# Designing a nanobody against a HIT domain-containing protein

The target is a HIT domain-containing protein from the Bacteroidota/Chlorobiota group.

Target sequence: MEKLWSPWRSHFIETHGEVPADFSPFRKAWESPSEDAANMVLYRGLLAFIILNKYPYNAGHLLVVPVRQIGDFGALDEAERHEMIDLVAFGTAVLKEALKPHGFNVGMNLGRTAGAAIENHVHMHIVPRWNGDANFMPTLSETRVVSQEMKDVYERLIIARDKLLNETRRGE

Starting nanobody, numbered sequentially rather than by an antibody scheme: QVQLQESGGGLVQPGGSLRLSCAASGDIDSINHMGWYRQSPGKQRELVATISAIGFTYHVYSVKGRFTISRENAKNAWYLQMNSLKPEDTGVYYCHAGFGGLESSWGQGTQVTVSS

Co-folded model of the target and the binder:
Amino acid sequence: MEKLWSPWRSHFIETHGEVPADFSPFRKAWESPSEDAANMVLYRGLLAFIILNKYPYNAGHLLVVPVRQIGDFGALDEAERHEMIDLVAFGTAVLKEALKPHGFNVGMNLGRTAGAAIENHVHMHIVPRWNGDANFMPTLSETRVVSQEMKDVYERLIIARDKLLNETRRGE
Amino acid sequence: QVQLQESGGGLVQPGGSLRLSCAASGDIDSINHMGWYRQSPGKQRELVATISAIGFTYHVYSVKGRFTISRENAKNAWYLQMNSLKPEDTGVYYCHAGFGGLESSWGQGTQVTVSS
């Protein structure tokens, strides 16, 4: 368990000072729609949204996050849980279109002992996988969270998202 | 800005059907999702059903299998087909549009009354 230190927390302290006890970078991103590109928000639903993980193990690592800041998964409403799963389905479709992964790992880390870096705001992970990628270990590259490569990945995902949304509109 | 106008409410006997319509005008392309909410006498407004821009639908448990949300893009219209209506479905039904943030638009509501 490597989780007494978090890159997002360290970066936030360097730029803003102290982290408030109830702070969620996801809530901040949701509340700042004009900053979606900088925050890498991929899609905004009614009760949940999709954001590209700035501190990824893999390029294209997506997070599905409820709009309401809840740390306890069991406290989510049925509608929230339903939309989160629907957005997992959409997120995998976007990744298939943009990056052509061979498979996915989908799941949640609930609580710090399970590896959650952000405990006060639950989220689902979508991790794209390619054959031969078994050793995606964290490295010093985590200190370059928003690199030009990540901006390029985000732009590719936006193009794929828009293609899929347009196909849905025309299929009606 | 988006303006929403509901129609199709009325008085119906238990077991009957109604189809609510929601016509949208203005900046239609800004709509990220649409929903139907209802407010029963003496209660808070509650979600009934949603349809997202990507086409996923959700219906609350109490109406699942009886109500169906849909959309018709050619007419900029959304519908709630309500079958097997019960007295507890009585209330004012509101169309709701969300834009992917804190702002939203509401219609003025249409009354549905289920009574013998």

All structures and binding changes here are computed by a model that assesses predicted interfaces; none is measured.

## Variant 1: H33→T

Problem: What happens when the binder's CDR1 takes the substitution H33→T?

Solution: The variant ranks better and becomes the current lead. Threonine rests against the target's loop residue L46, as histidine did, while binder T50 loses its contact there. A compact side chain may fit this leucine more comfortably than a polar ring, though the contacts alone do not explain the gain.

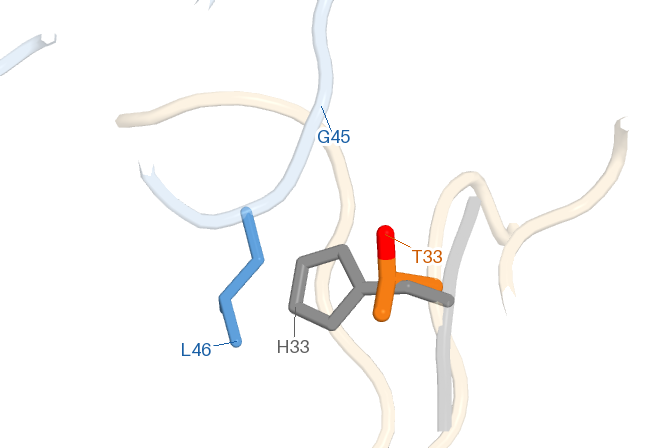
H33→T beside target G45 and L46, with the old side chain gray, the new one orange and target residues blue. Here and below, any dashes link polar atoms that lie close in one sampled model; the text counts only contacts that most of the models share.

## Variant 2: A53→L, I54→W, G100→I

Problem: How does the binder fare with A53→L and I54→W in CDR2, plus G100→I in CDR3?

Solution: It ranks far worse, and the current lead stays. Beforehand, binder A53 grazes target Y43, L165 and T168, binder I54 nestles against target Y43, F90 and L165, and the G100 backbone hydrogen-bonds to target R44. Afterward, the model cannot place the binder reliably. Crowding is plausible, since all three residues grow, but none can be singled out.

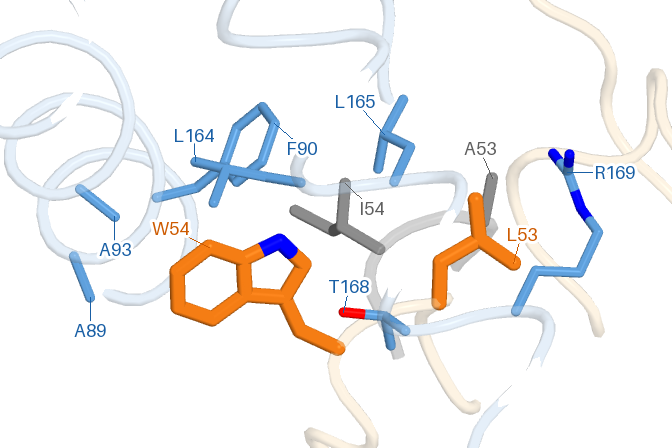
I54→W and A53→L near target F90, L165 and T168.

## Variant 3: I54→L, T57→I, Y58→F

Problem: What follows from combining I54→L, T57→I and Y58→F in the binder's CDR2?

Solution: The trio is predicted to improve binding, and all three join the current lead. L54 keeps isoleucine's target partners, Y43, F90 and L165. Position 57, which brushed target H82 and D86, now brushes only H82. F58 retains tyrosine's contacts with target A79 and H82 and adds E78, which also gains a hydrogen bond from the binder's Y61 backbone. Closer seating on this helix may help, but the substitutions are not tested separately here.

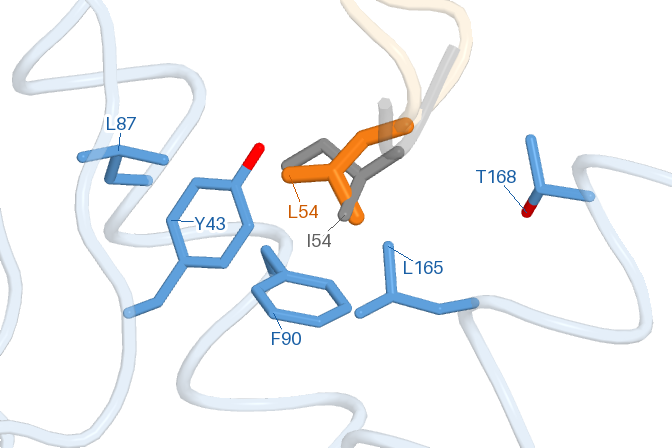
I54→L among target Y43, L87, F90, L165 and T168.

## Variant 4: N32→D

Problem: How does the calculation treat N32→D, which turns an amide into an acid in the binder's CDR1?

Solution: The substitution is disfavored and is dropped. N32 hydrogen-bonds to the backbone of target R44, on a strand, whereas aspartate only skims Y43 and R44. Binder G100 also loses its bond to R44, although the binder's I31 backbone gains one to target R169. The site probably needs asparagine's hydrogen-bond donor, which aspartate lacks.

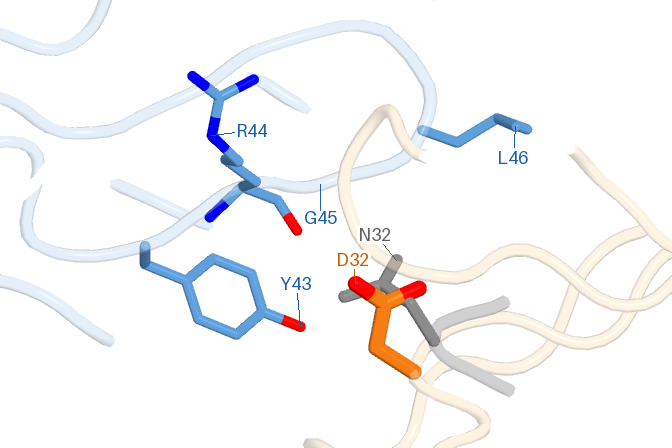
N32→D alongside target Y43, R44, G45 and L46.

## Variant 5: S104→D

Problem: What does S104→D do by adding a negative charge to the binder's CDR3?

Solution: It is expected to enhance affinity and is carried into the current lead. Neither serine nor aspartate touches the target consistently. Nearby, binder L102 now leans on target P33, which may reflect a shift in the loop, but the contacts give no firm explanation.

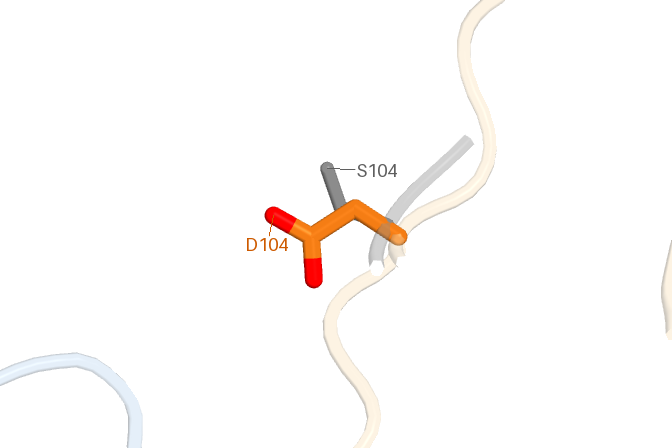
S104→D, with no target residue close enough to be drawn.

## Variant 6: N32→T, F56→Y, F58→S

Problem: Where does the binder rank with N32→T in CDR1 and both F56→Y and F58→S in CDR2?

Solution: It ranks far worse, so none is kept. T32 gives up the hydrogen bond to the target's R44 backbone and only grazes Y43 and R44. Y56 stays against target D86 but loses F90. S58 trades the ring's contacts with target E78, A79 and H82 for a hydrogen bond to H82. Any of these losses could contribute.

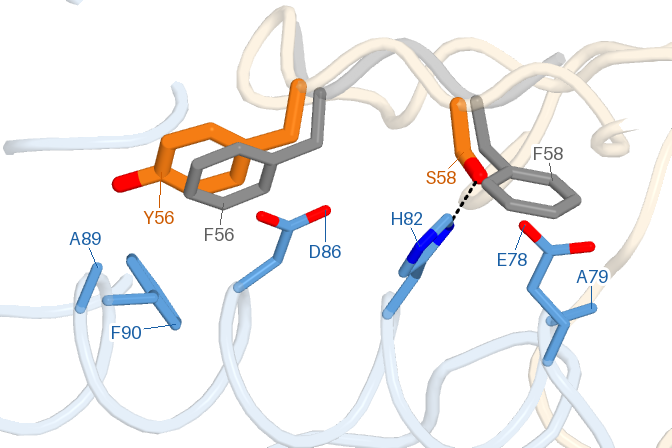
F56→Y and F58→S along target E78, A79, H82, D86 and F90.

## Variant 7: F56→L

Problem: What is the effect of F56→L, which makes an aromatic position in the binder's CDR2 aliphatic?

Solution: The variant underperforms in silico, and F56 stays. Phenylalanine spans target D86 and F90, a helical turn apart, while leucine reaches only D86. The binder's D29 backbone also loses a hydrogen bond to target R169. Hydrophobicity alone seems insufficient without the ring's reach and flat face.

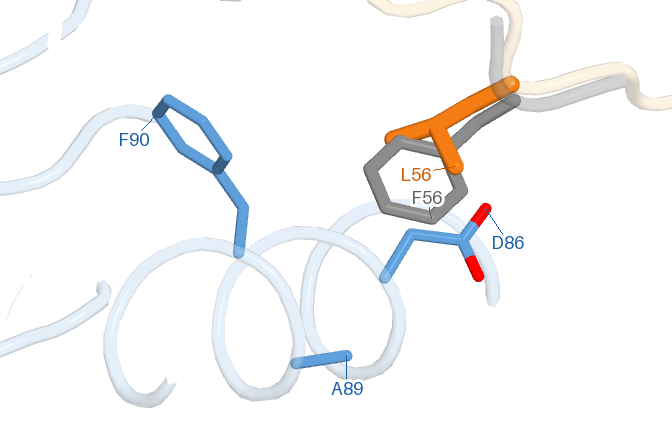
F56→L next to target D86, A89 and F90.

## Variant 8: L102→R

Problem: How does L102→R, a positive charge in the binder's CDR3, compare with the current lead?

Solution: It ranks about the same and is not adopted. Arginine lies against the target's loop residue P33 just as leucine does, perhaps using its hydrocarbon stem while the charged tip stays in water.

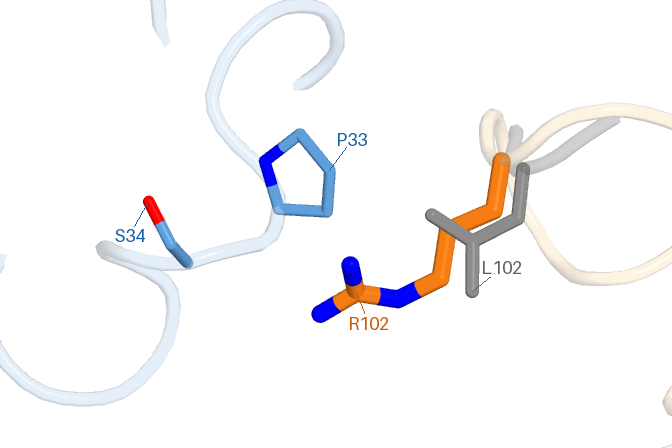
L102→R beside target P33 and S34.

## Variant 9: L54→G

Problem: What results when L54→G removes a side chain from the binder's CDR2?

Solution: The substitution is predicted to impair binding severely and is discarded. Leucine sits against target Y43, F90 and L165; with glycine, no dependable binding arrangement emerges. This suggests that filling the hydrophobic patch anchors the interface, although glycine may also loosen the loop.

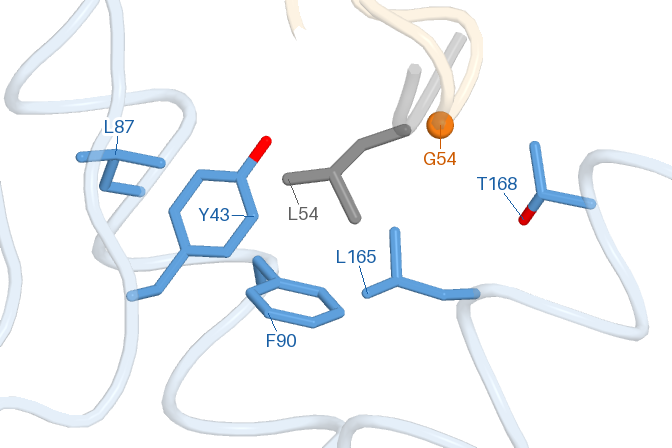
L54→G, with the variant laid onto the earlier design's pose, among target Y43, F90 and L165.

## Variant 10: G55→I

Problem: How does the binder respond to G55→I, which adds a branched side chain to CDR2?

Solution: The calculation strongly disfavors it, and G55 remains. Glycine lightly touches target T168 and E172, whereas isoleucine presses on T168. Binder N32 and A53 gain backbone hydrogen bonds to target Y43, and N32 also rests on it, but binder L54 loses both Y43 and F90. The added bulk apparently displaces L54, at a cost the new contacts do not repay.

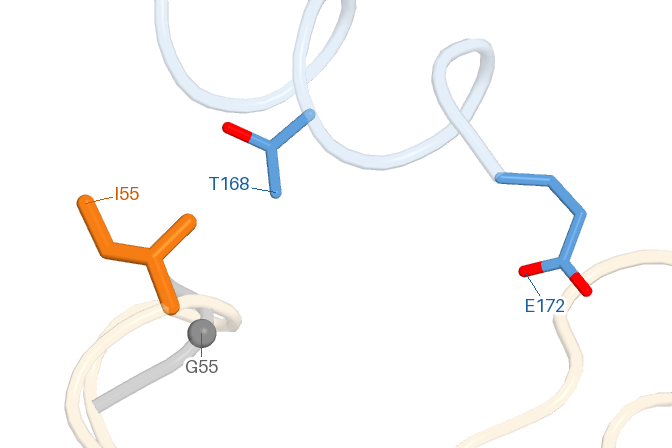
G55→I near target T168 and E172.

## Variant 11: L102→V

Problem: What comes of shortening a side chain in the binder's CDR3 with L102→V?

Solution: Predicted binding is essentially unchanged, and the current lead keeps leucine. Valine loses the contact with target P33 and finds no lasting replacement. That contact therefore seems to contribute little, which makes it an unlikely reason for the gain from S104→D.

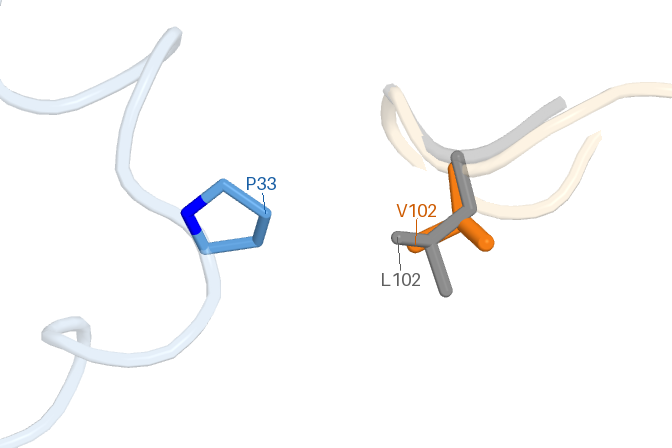
L102→V beside target P33.

## Variant 12: H96→V

Problem: What does the model make of H96→V at the base of the binder's CDR3?

Solution: It is expected to reduce affinity sharply, so histidine is retained. H96 only brushes target L46, and valine makes no persistent target contact. So small a difference does not explain the drop; histidine may instead support the binder's own loop structure.

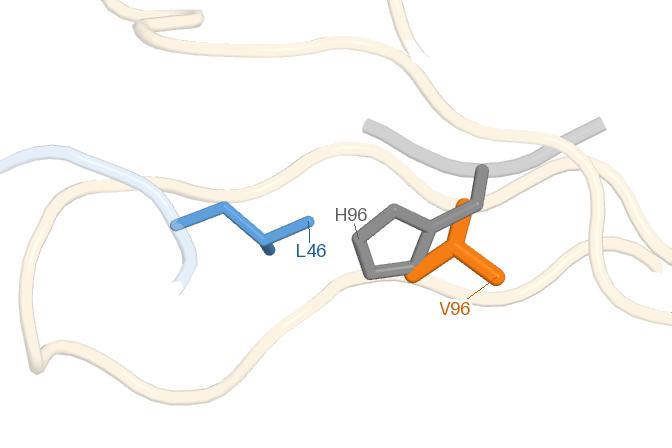
H96→V near target L46.

## Variant 13: L54→I

Problem: How does the binder rank when L54→I restores the starting residue at this CDR2 position?

Solution: It ranks roughly level with the current lead, which keeps L54. Both isomers contact target Y43, F90 and L165, so the patch appears to accept either branching pattern. By inference, the gain in variant 3 owes more to T57→I, Y58→F or both.

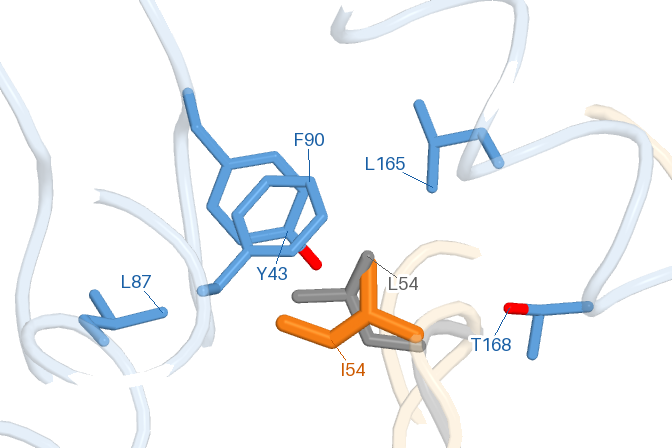
L54→I among target Y43, L87, F90 and L165.

## Variant 14: N32→Y

Problem: What happens when N32→Y brings an aromatic ring into the binder's CDR1?

Solution: The variant ranks worse and is set aside. Tyrosine lies against target Y43 but forfeits the hydrogen bond to the target's R44 backbone. Aspartate and threonine lose that bond too, suggesting that asparagine's length and amide group together suit this strand.

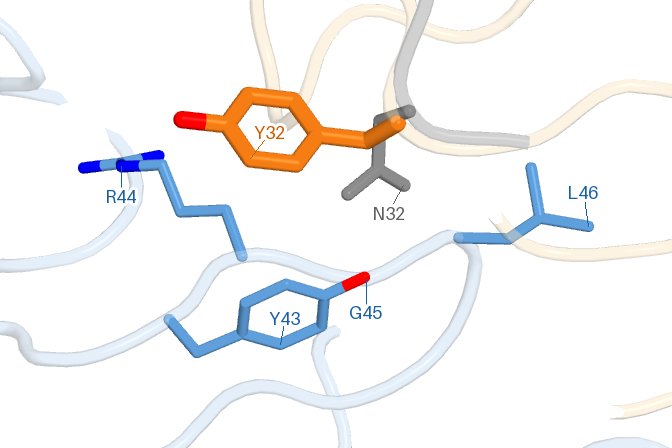
N32→Y alongside target Y43, R44, G45 and L46.

## Variant 15: F56→E

Problem: How does F56→E, an acid in place of a ring in the binder's CDR2, perform?

Solution: It underperforms in silico by a wide margin, leaving the current lead unchanged. Glutamate still touches target D86, bringing two negative charges together, and no longer contacts F90. The backbone hydrogen bond from binder D29 to target R169 also disappears. Leucine suffers the same losses with a smaller penalty, so repulsion probably adds to the damage.

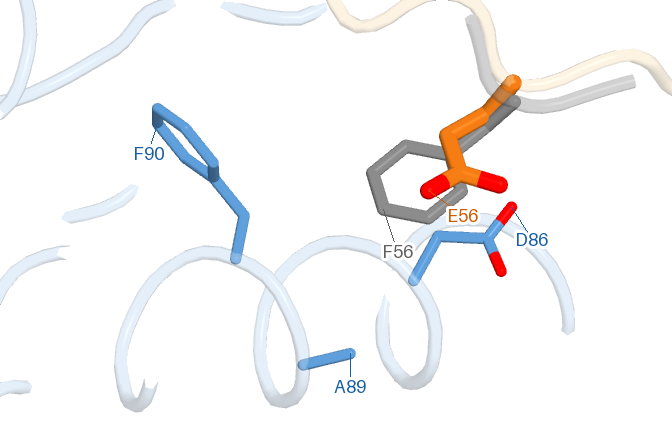
F56→E next to target D86, A89 and F90.

## Variant 16: G100→L

Problem: What is the outcome of G100→L, which adds a hydrophobic side chain to the binder's CDR3?

Solution: It is predicted to impair binding greatly and is not kept. Glycine's backbone hydrogen-bonds to target R44, but with leucine the binder's placement becomes uncertain. This close approach may leave no room for a bulky side chain, which would also fit variant 2 with its G100→I.

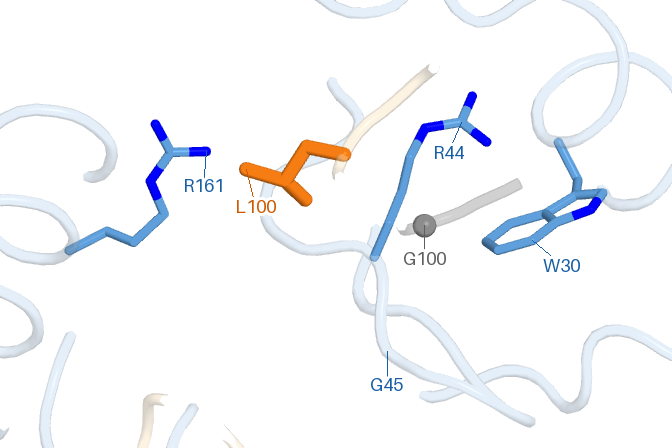
G100→L near target W30, R44, G45 and R161.

## The final design and what the target wants

The best design overall is variant 5, which carries H33→T, I54→L, T57→I, Y58→F and S104→D. It ranks far better than the starting nanobody, and its interface is predicted with confidence.

Final sequence: QVQLQESGGGLVQPGGSLRLSCAASGDIDSINTMGWYRQSPGKQRELVATISALGFIFHVYSVKGRFTISRENAKNAWYLQMNSLKPEDTGVYYCHAGFGGLEDSWGQGTQVTVSS

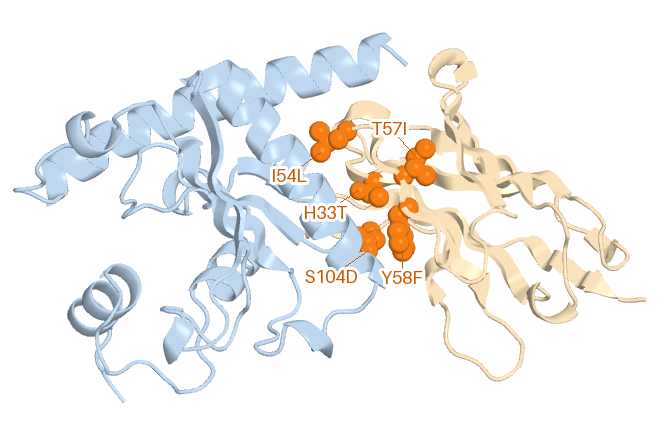
The whole final complex, with the target pale blue, the binder pale orange and side chains that differ from the start as orange spheres.

The predictions favor a hydrophobic CDR2 of closely matched shape. Binder position 54 takes leucine or isoleucine against target Y43, F90 and L165. Phenylalanine is the preferred residue among those tried at binder position 56, bridging target D86 and F90. Another phenylalanine at 58 covers target E78, A79 and H82, though it is only tested alongside other substitutions.

Around this core, the predictions favor hydrogen bonds to target R44 from the binder's N32 side chain and G100 backbone, with a compact threonine at 33 against target L46. They also favor binder H96 and D104, for reasons the contacts leave open. Binder position 102 is permissive, accepting leucine, arginine or valine.

The changes the predictions disfavor in the binder are bulk at glycines 55 and 100, removal of the side chain at 54, loss of the amide at 32, valine at 96, and a negative charge at 56 facing target D86.